User: The target is the Rhodobacterales phage tail assembly chaperone protein (E, or 41 or 14), possibly a single domain of it.

Target sequence: MDLPIEVKLTRPVVVNEQTYDKLAFDEPDLDAQIAYAELEASFPKPKMVKQSDGSELAVHSPITAAKVNRFWLARLSGVSEAVVGKIKDSDLEAVNAAAEAILGFKEGKGEGAGSGNEPPAK

Starting minibinder: SIKEELLEFARRLVRESKNPRKKEFLRIVLEALEKYLAEIPDEDEGKIDAEDLAVVIAEAERKFGEMSIGEPFSSTLINLAFMKELREIKRRQ

Predicted complex (target, then binder):
Amino acid sequence: MDLPIEVKLTRPVVVNEQTYDKLAFDEPDLDAQIAYAELEASFPKPKMVKQSDGSELAVHSPITAAKVNRFWLARLSGVSEAVVGKIKDSDLEAVNAAAEAILGFKEGKGEGAGSGNEPPAK
Amino acid sequence: SIKEELLEFARRLVRESKNPRKKEFLRIVLEALEKYLAEIPDEDEGKIDAEDLAVVIAEAERKFGEMSIGEPFSSTLINLAFMKELREIKRRQ
Repeated sequence: MDLPIEVKLTRPVVVNEQTYDKLAFDEPDLDAQIAYAELEASFPKPKMVKQSDGSELAVHSPITAAKVNRFWLARLSGVSEAVVGKIKDSDLEAVNAAAEAILGFKEGKGEGAGSGNEPPAK
Repeated sequence: SIKEELLEFARRLVRESKNPRKKEFLRIVLEALEKYLAEIPDEDEGKIDAEDLAVVIAEAERKFGEMSIGEPFSSTLINLAFMKELREIKRRQ
């Protein structure tokens, strides 16, 4: 995939008198991974939920999920969390799709997908 | 019904996923959701909330096993997508 991934916002965001009408998402650097580890260490204690089979699950609150989403959108696009926090609901699907293409489950051949994989070389 | 609409949303996510590993995770989510909803009396389906969906996602994560460093973000997005869909389903009721 070609980076950065640009997403045009149909509802521009204004923060500190700056207008954001598009975001460009690029791969995380080492600082982003460190910052995520620090964010993860700061999460409230998860609730322990006992399942019907006797096992216990650690369940994080929906607020934690939303904060992780905001964190990664900001880190991958280089704008502040204040900007990301104002993205309208109608634009979230597109920006989340861009972030997921970079961070999420990778499409590929199972191995070596990140080793300079280019369009299929015949 | 709320139950059937949640199940149809999960089935749609499985059908539309093109990534084999994400599709596997989504199948586990669907199975966990089916089991969870089967334990809820029909009279209580209106009480299903975002925390119940977080339990379903957490169970799916446990069954899926080890994730690579970025894969938890996809799980987070799926969780948020279910929460949004639940709100929309309830609005339509």

All structures and binding outcomes here are computed, with no experiment behind them. What does V55M/F73L do to the binder?

Expert: The pair is predicted to be damaging, so the starting design remains the incumbent. Binder M55 keeps target V59 but loses V49. Binder L73 still lies against target W72, A99 and L103 but no longer reaches E100, while binder I69 picks up target Q33. Either substitution may fit less well, despite staying hydrophobic.

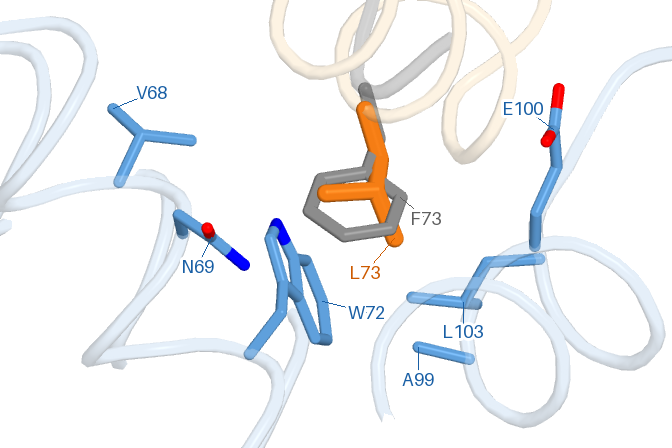
F73L is shown near target W72, A99, E100 and L103, with the old side chain gray, the new one orange and target residues blue. Only one of the repeated predictions is pictured each time, with dashes for its possible hydrogen bonds; the text goes by what most predictions agree on, which may be fewer bonds.

User: What about R21T/K22E?

Expert: Predicted binding is sharply reduced, and the incumbent stays. Both helix 2 positions still touch target F105, but the salt bridge from binder K22 to target E100 gives way to two neighboring negative charges. Binder E51 also loses target P62. Repulsion is a plausible cause, though R21T may contribute.

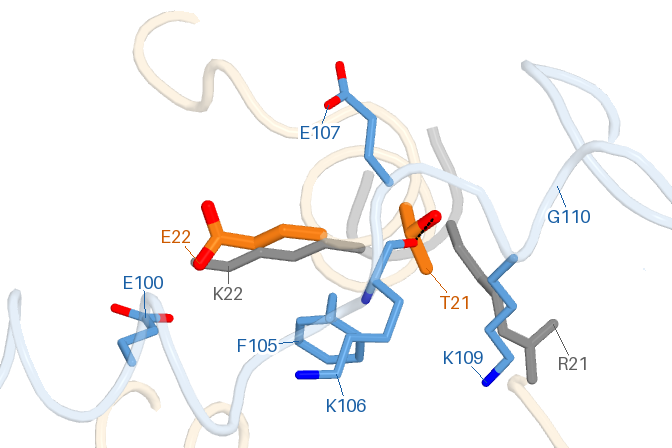
R21T/K22E is shown with target E100 and F105.

User: And T76V?

Expert: This is predicted to be beneficial and becomes the incumbent. Either residue rests on target A65 and V68 from binder helix 5, so the contacts alone do not explain the gain. Replacing a hydroxyl with a methyl may suit that nonpolar patch.

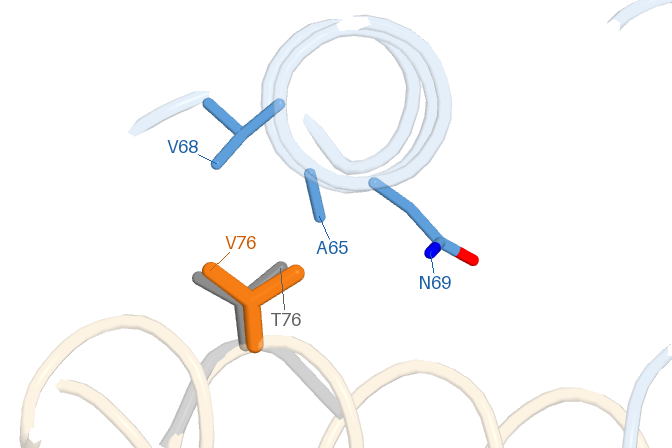
T76V appears beside target A65, V68 and N69.

User: How does A54S/F73Y fare?

Expert: It is computed to be favorable, and both substitutions join T76V. Binder Y73 keeps the ring's contacts with target W72, A99 and L103, adding packing and a hydrogen bond to target N69. Binder A54 sits against target P62, whereas serine only grazes it, and binder N19 loses its hydrogen bond to the target F105 backbone. Neither substitution can be credited separately.

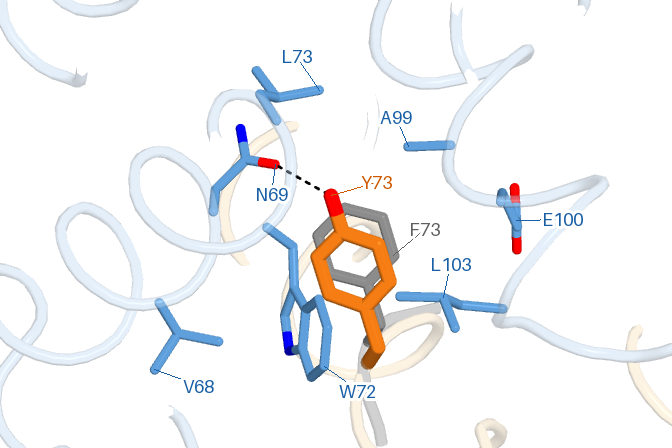
F73Y is shown among target N69, W72, A99 and L103.

User: What happens with V55S/E71Q?

Expert: This candidate is predicted to be very harmful and is dropped. Binder V55 covers target strand residues V49 and V59, while serine merely brushes L57 and V59. Binder Q71 gives up glutamate's contact with target F105, and binder Y73 loses its packing against target N69. Lost hydrophobic cover on the strands may be part of the cost.

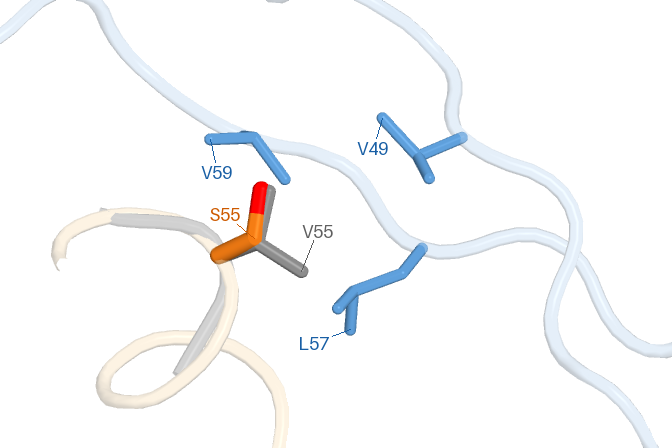
V55S is drawn with target V49, L57 and V59.

User: And R21K/L77K?

Expert: It is computed to be strongly unfavorable, so the incumbent holds. There, binder R21 meets target F105, and binder L77 lies against target N96 and E100. The candidate cannot be placed reliably on the target, leaving its contacts unknown. A charged lysine may be hard to accommodate where leucine packs.

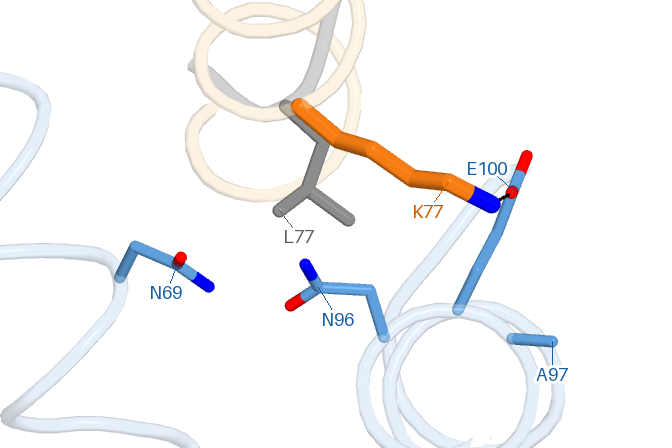
L77K appears near target N69, N96 and E100.

User: What does F25S/E59R do?

Expert: Predicted binding is greatly reduced, and neither substitution is kept. Binder S25 still touches target F105 but has no ring to offer, and binder F64 loses that contact. Binder R59 trades glutamate's hydrogen bond with target Q51 for contact with L57. Among other shifts, binder V55 loses target V49. A disrupted aromatic cluster around target F105 is one possible explanation.

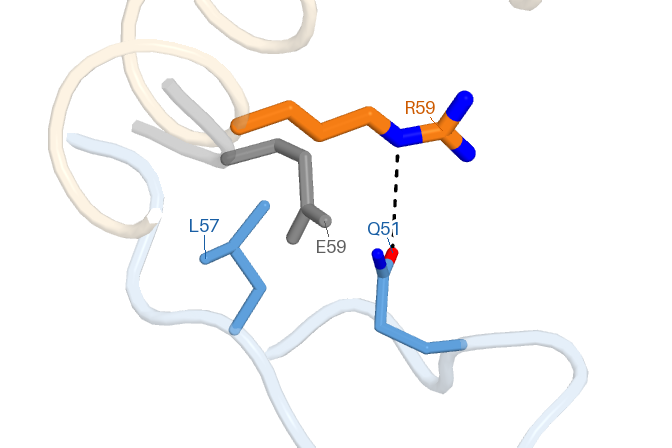
E59R is shown with target Q51 and L57.

User: What about R21K alone?

Expert: It is predicted to be neutral, leaving the incumbent in place. Lysine, also long and positive, lies against target F105 as arginine does. This points to L77K as the damaging half of R21K/L77K.

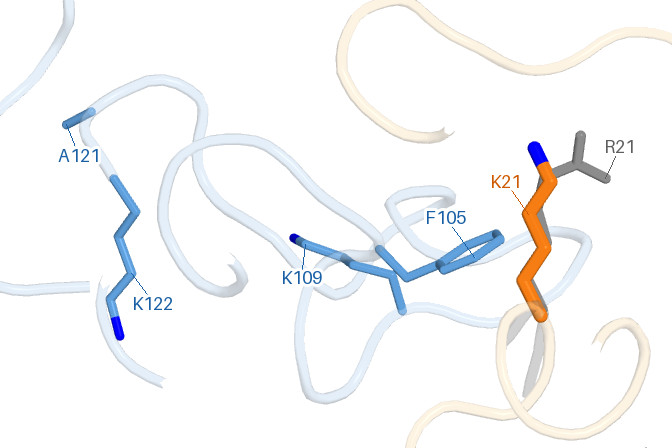
R21K is drawn near target F105 and K109.

User: And A50D/V76T?

Expert: Predicted binding is unchanged, so the incumbent stays. Binder D50 keeps alanine's contact with target P62, and binder T76 keeps target A65 and V68. Valine's earlier advantage may depend on context, or A50D may offset its loss.

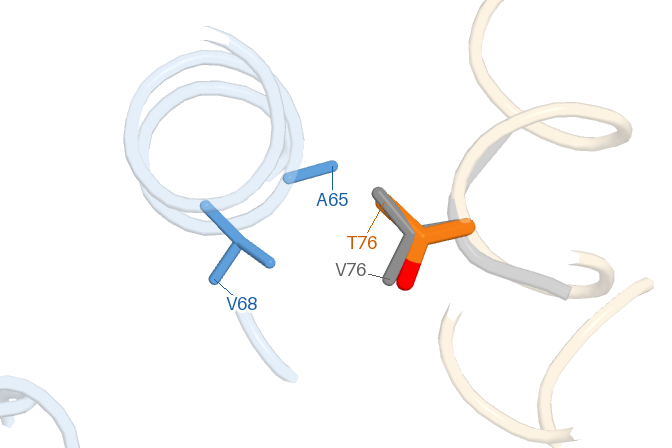
V76T appears beside target A65 and V68.

User: How about E66V/P72K?

Expert: The pair is predicted to be advantageous and makes the new incumbent. Neither binder position, 66 in a loop or 72 in helix 5, touches the target consistently before or after, although binder N19 gains contact with target F105. The effect may be indirect, perhaps through a change in local backbone shape or flexibility.

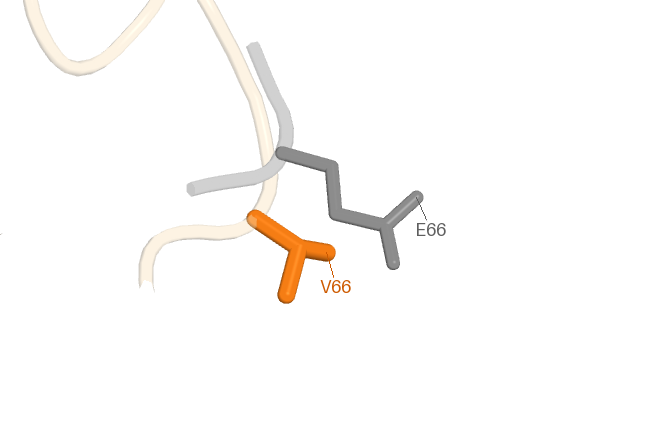
E66V is shown with no target residue near enough to draw.

User: What does E71A do?

Expert: It is predicted to be harmless but is not carried forward. Alanine still touches target F105 from helix 5, suggesting that glutamate's charge and length are dispensable here.

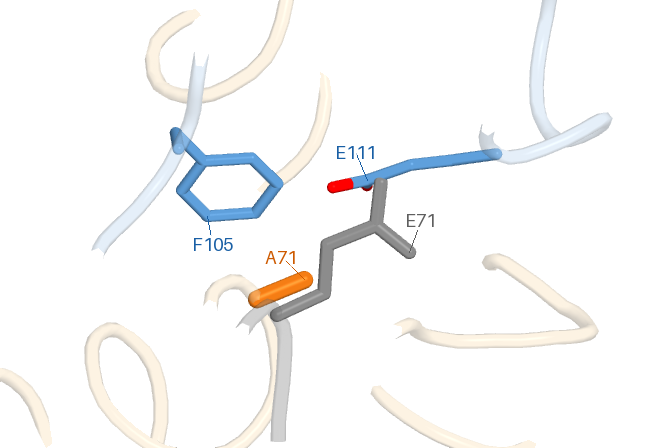
E71A is drawn with target F105 and E111.

User: And E59R/Y73F?

Expert: This candidate is predicted to be tolerated, without replacing the incumbent. Binder R59 keeps a hydrogen bond to target Q51 and adds contact with L57. Binder F73 loses target N69 but retains W72, A99 and L103. Binder R62 gains hydrogen bonds to target S55 and the E56 backbone, which may compensate. The result makes F25S the likelier culprit in F25S/E59R.

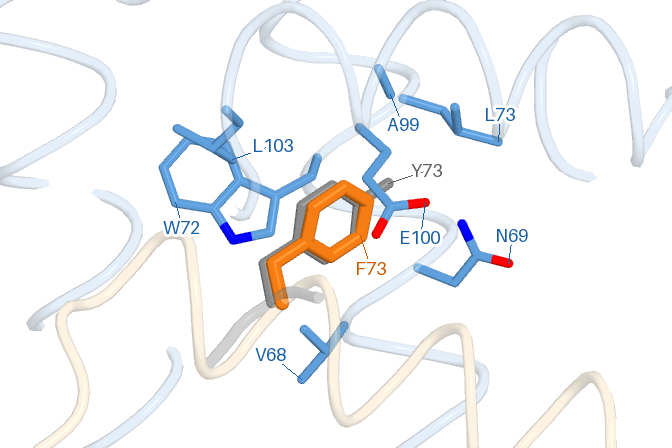
Y73F is shown among target N69, W72, A99 and L103.

User: What about N19L/Y73H?

Expert: Predicted binding is essentially unchanged, and so the incumbent remains. Binder L19 keeps target F105, exchanging a hydrogen bond to the K106 backbone for contact with E107. Binder H73 loses target N69 but hydrogen-bonds to the L103 backbone, and binder L80 loses target A66. Every ring tried at binder position 73 reaches target W72, A99 and L103, which may matter more than a particular hydrogen bond.

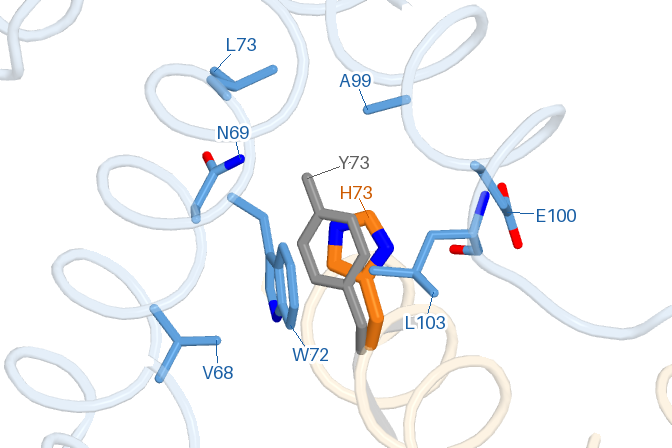
Y73H appears with target N69, W72, A99 and L103.

User: How does E51R fare?

Expert: The charge reversal is predicted to be neutral and is not adopted. Binder E51, in helix 4, forms a salt bridge with target K47 and leans on P62, whereas arginine only skims target S61 and P62. That salt bridge apparently contributes little.

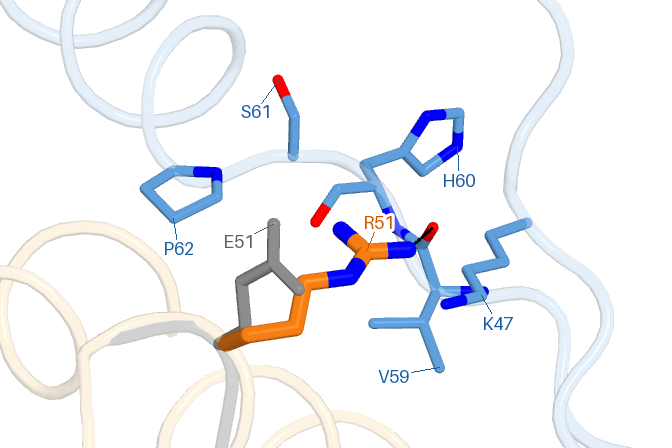
E51R is drawn near target K47, S61 and P62.

User: And E71F/K84R?

Expert: Together they are predicted to be deleterious, so the incumbent stands. Binder R84 turns a glancing contact with target D89 into a salt bridge, and binder K72 gains another with target E40. Binder F71 still touches target F105, but binder F25 loses it. The new ring may displace F25, a cost the added salt bridges might not repay.

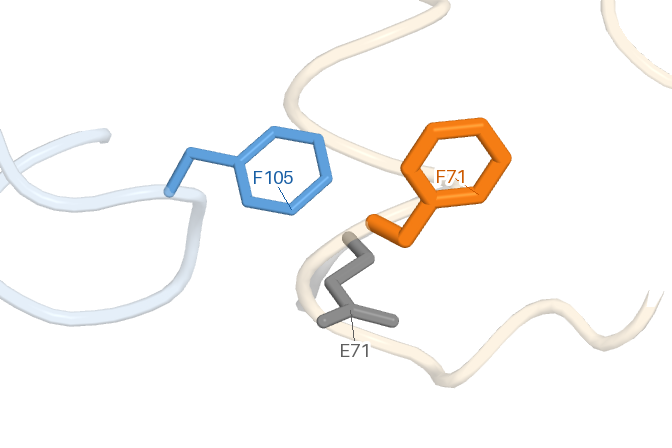
E71F is shown beside target F105.

User: What does A50D/V76T do on the present incumbent?

Expert: Again it is predicted to be tolerated, and again it is not kept. Binder position 50 still meets target P62, and position 76 target A65 and V68. Threonine's similarity to valine in shape may preserve the fit.

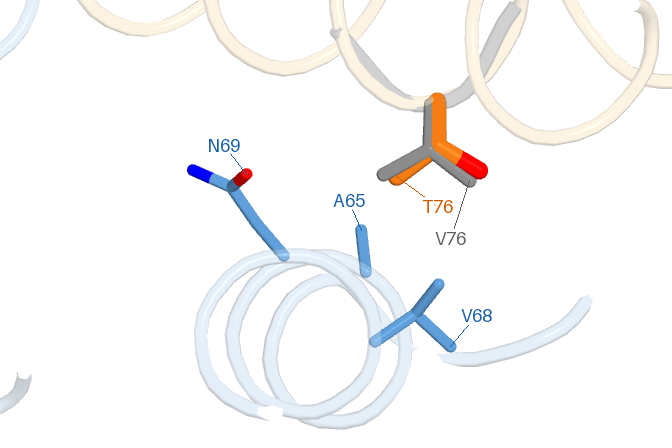
V76T appears with target A65, V68 and N69.

User: What about S54A?

Expert: This reversion is predicted to be harmless, and the incumbent keeps serine. Both residues only graze target V59 and H60, while binder A58 gains target V59 and binder V55 loses target V49. This suggests that F73Y supplies the gain in A54S/F73Y, although the background now differs.

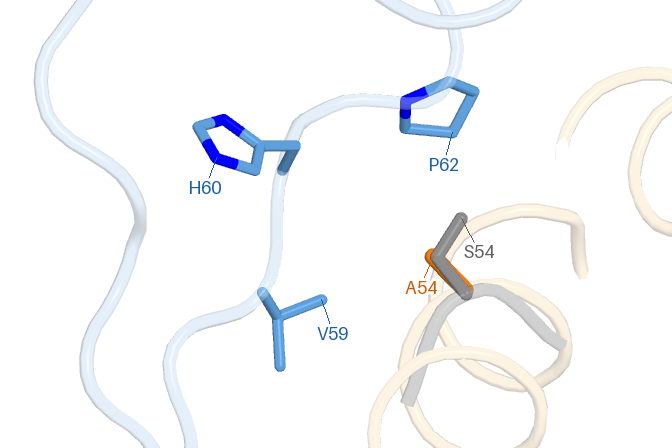
S54A is drawn with target V59, H60 and P62.

User: And A50D/M83L?

Expert: Predicted binding is unchanged, so neither is retained. Both binder positions keep touching target P62, while binder E51 loses it and binder A58 gains target V59. The area around this proline seems to accept varied side chains.

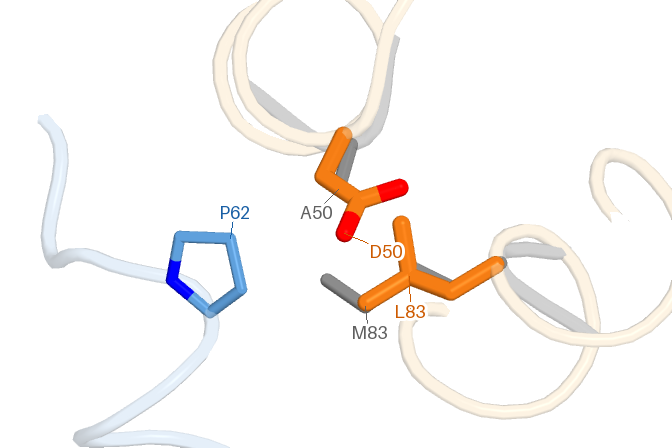
A50D/M83L is shown around target P62.

User: Which design is best overall?

Expert: It is the incumbent carrying A54S/E66V/P72K/F73Y/T76V, with a confidently modelled interface and predicted binding greatly improved over the start.

Final sequence: SIKEELLEFARRLVRESKNPRKKEFLRIVLEALEKYLAEIPDEDEGKIDAEDLSVVIAEAERKFGVMSIGEKYSSVLINLAFMKELREIKRRQ

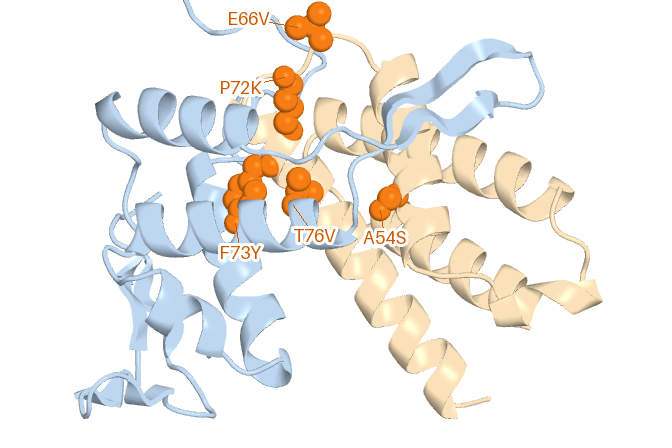
The whole final complex shows the target in pale blue and the binder in pale orange, with side chains that differ from the start as orange spheres.

User: What does this target want from a binder?

Expert: The predictions favor a largely hydrophobic helix 5 laid against the target's helices. Binder position 73 suits a ring against target W72, A99 and L103, with tyrosine also reaching N69. Valine suits binder position 76 beside target A65 and V68, and leucine suits position 77 beside target N96 and E100.

They also favor surrounding target F105 with binder F25, F64 and their neighbors, pairing target E100 with positive binder K22, and covering target V49 and V59 with compact, nonpolar binder V55. Much of this is inferred from paired substitutions. Binder positions 21, 50, 51, 54, 59 and 83 appear more forgiving.

The predictions argue against a negative charge at binder position 22, lysine at 77 and serine at 25 or 55, and more tentatively against methionine at 55, leucine at 73 or a bulky ring at 71.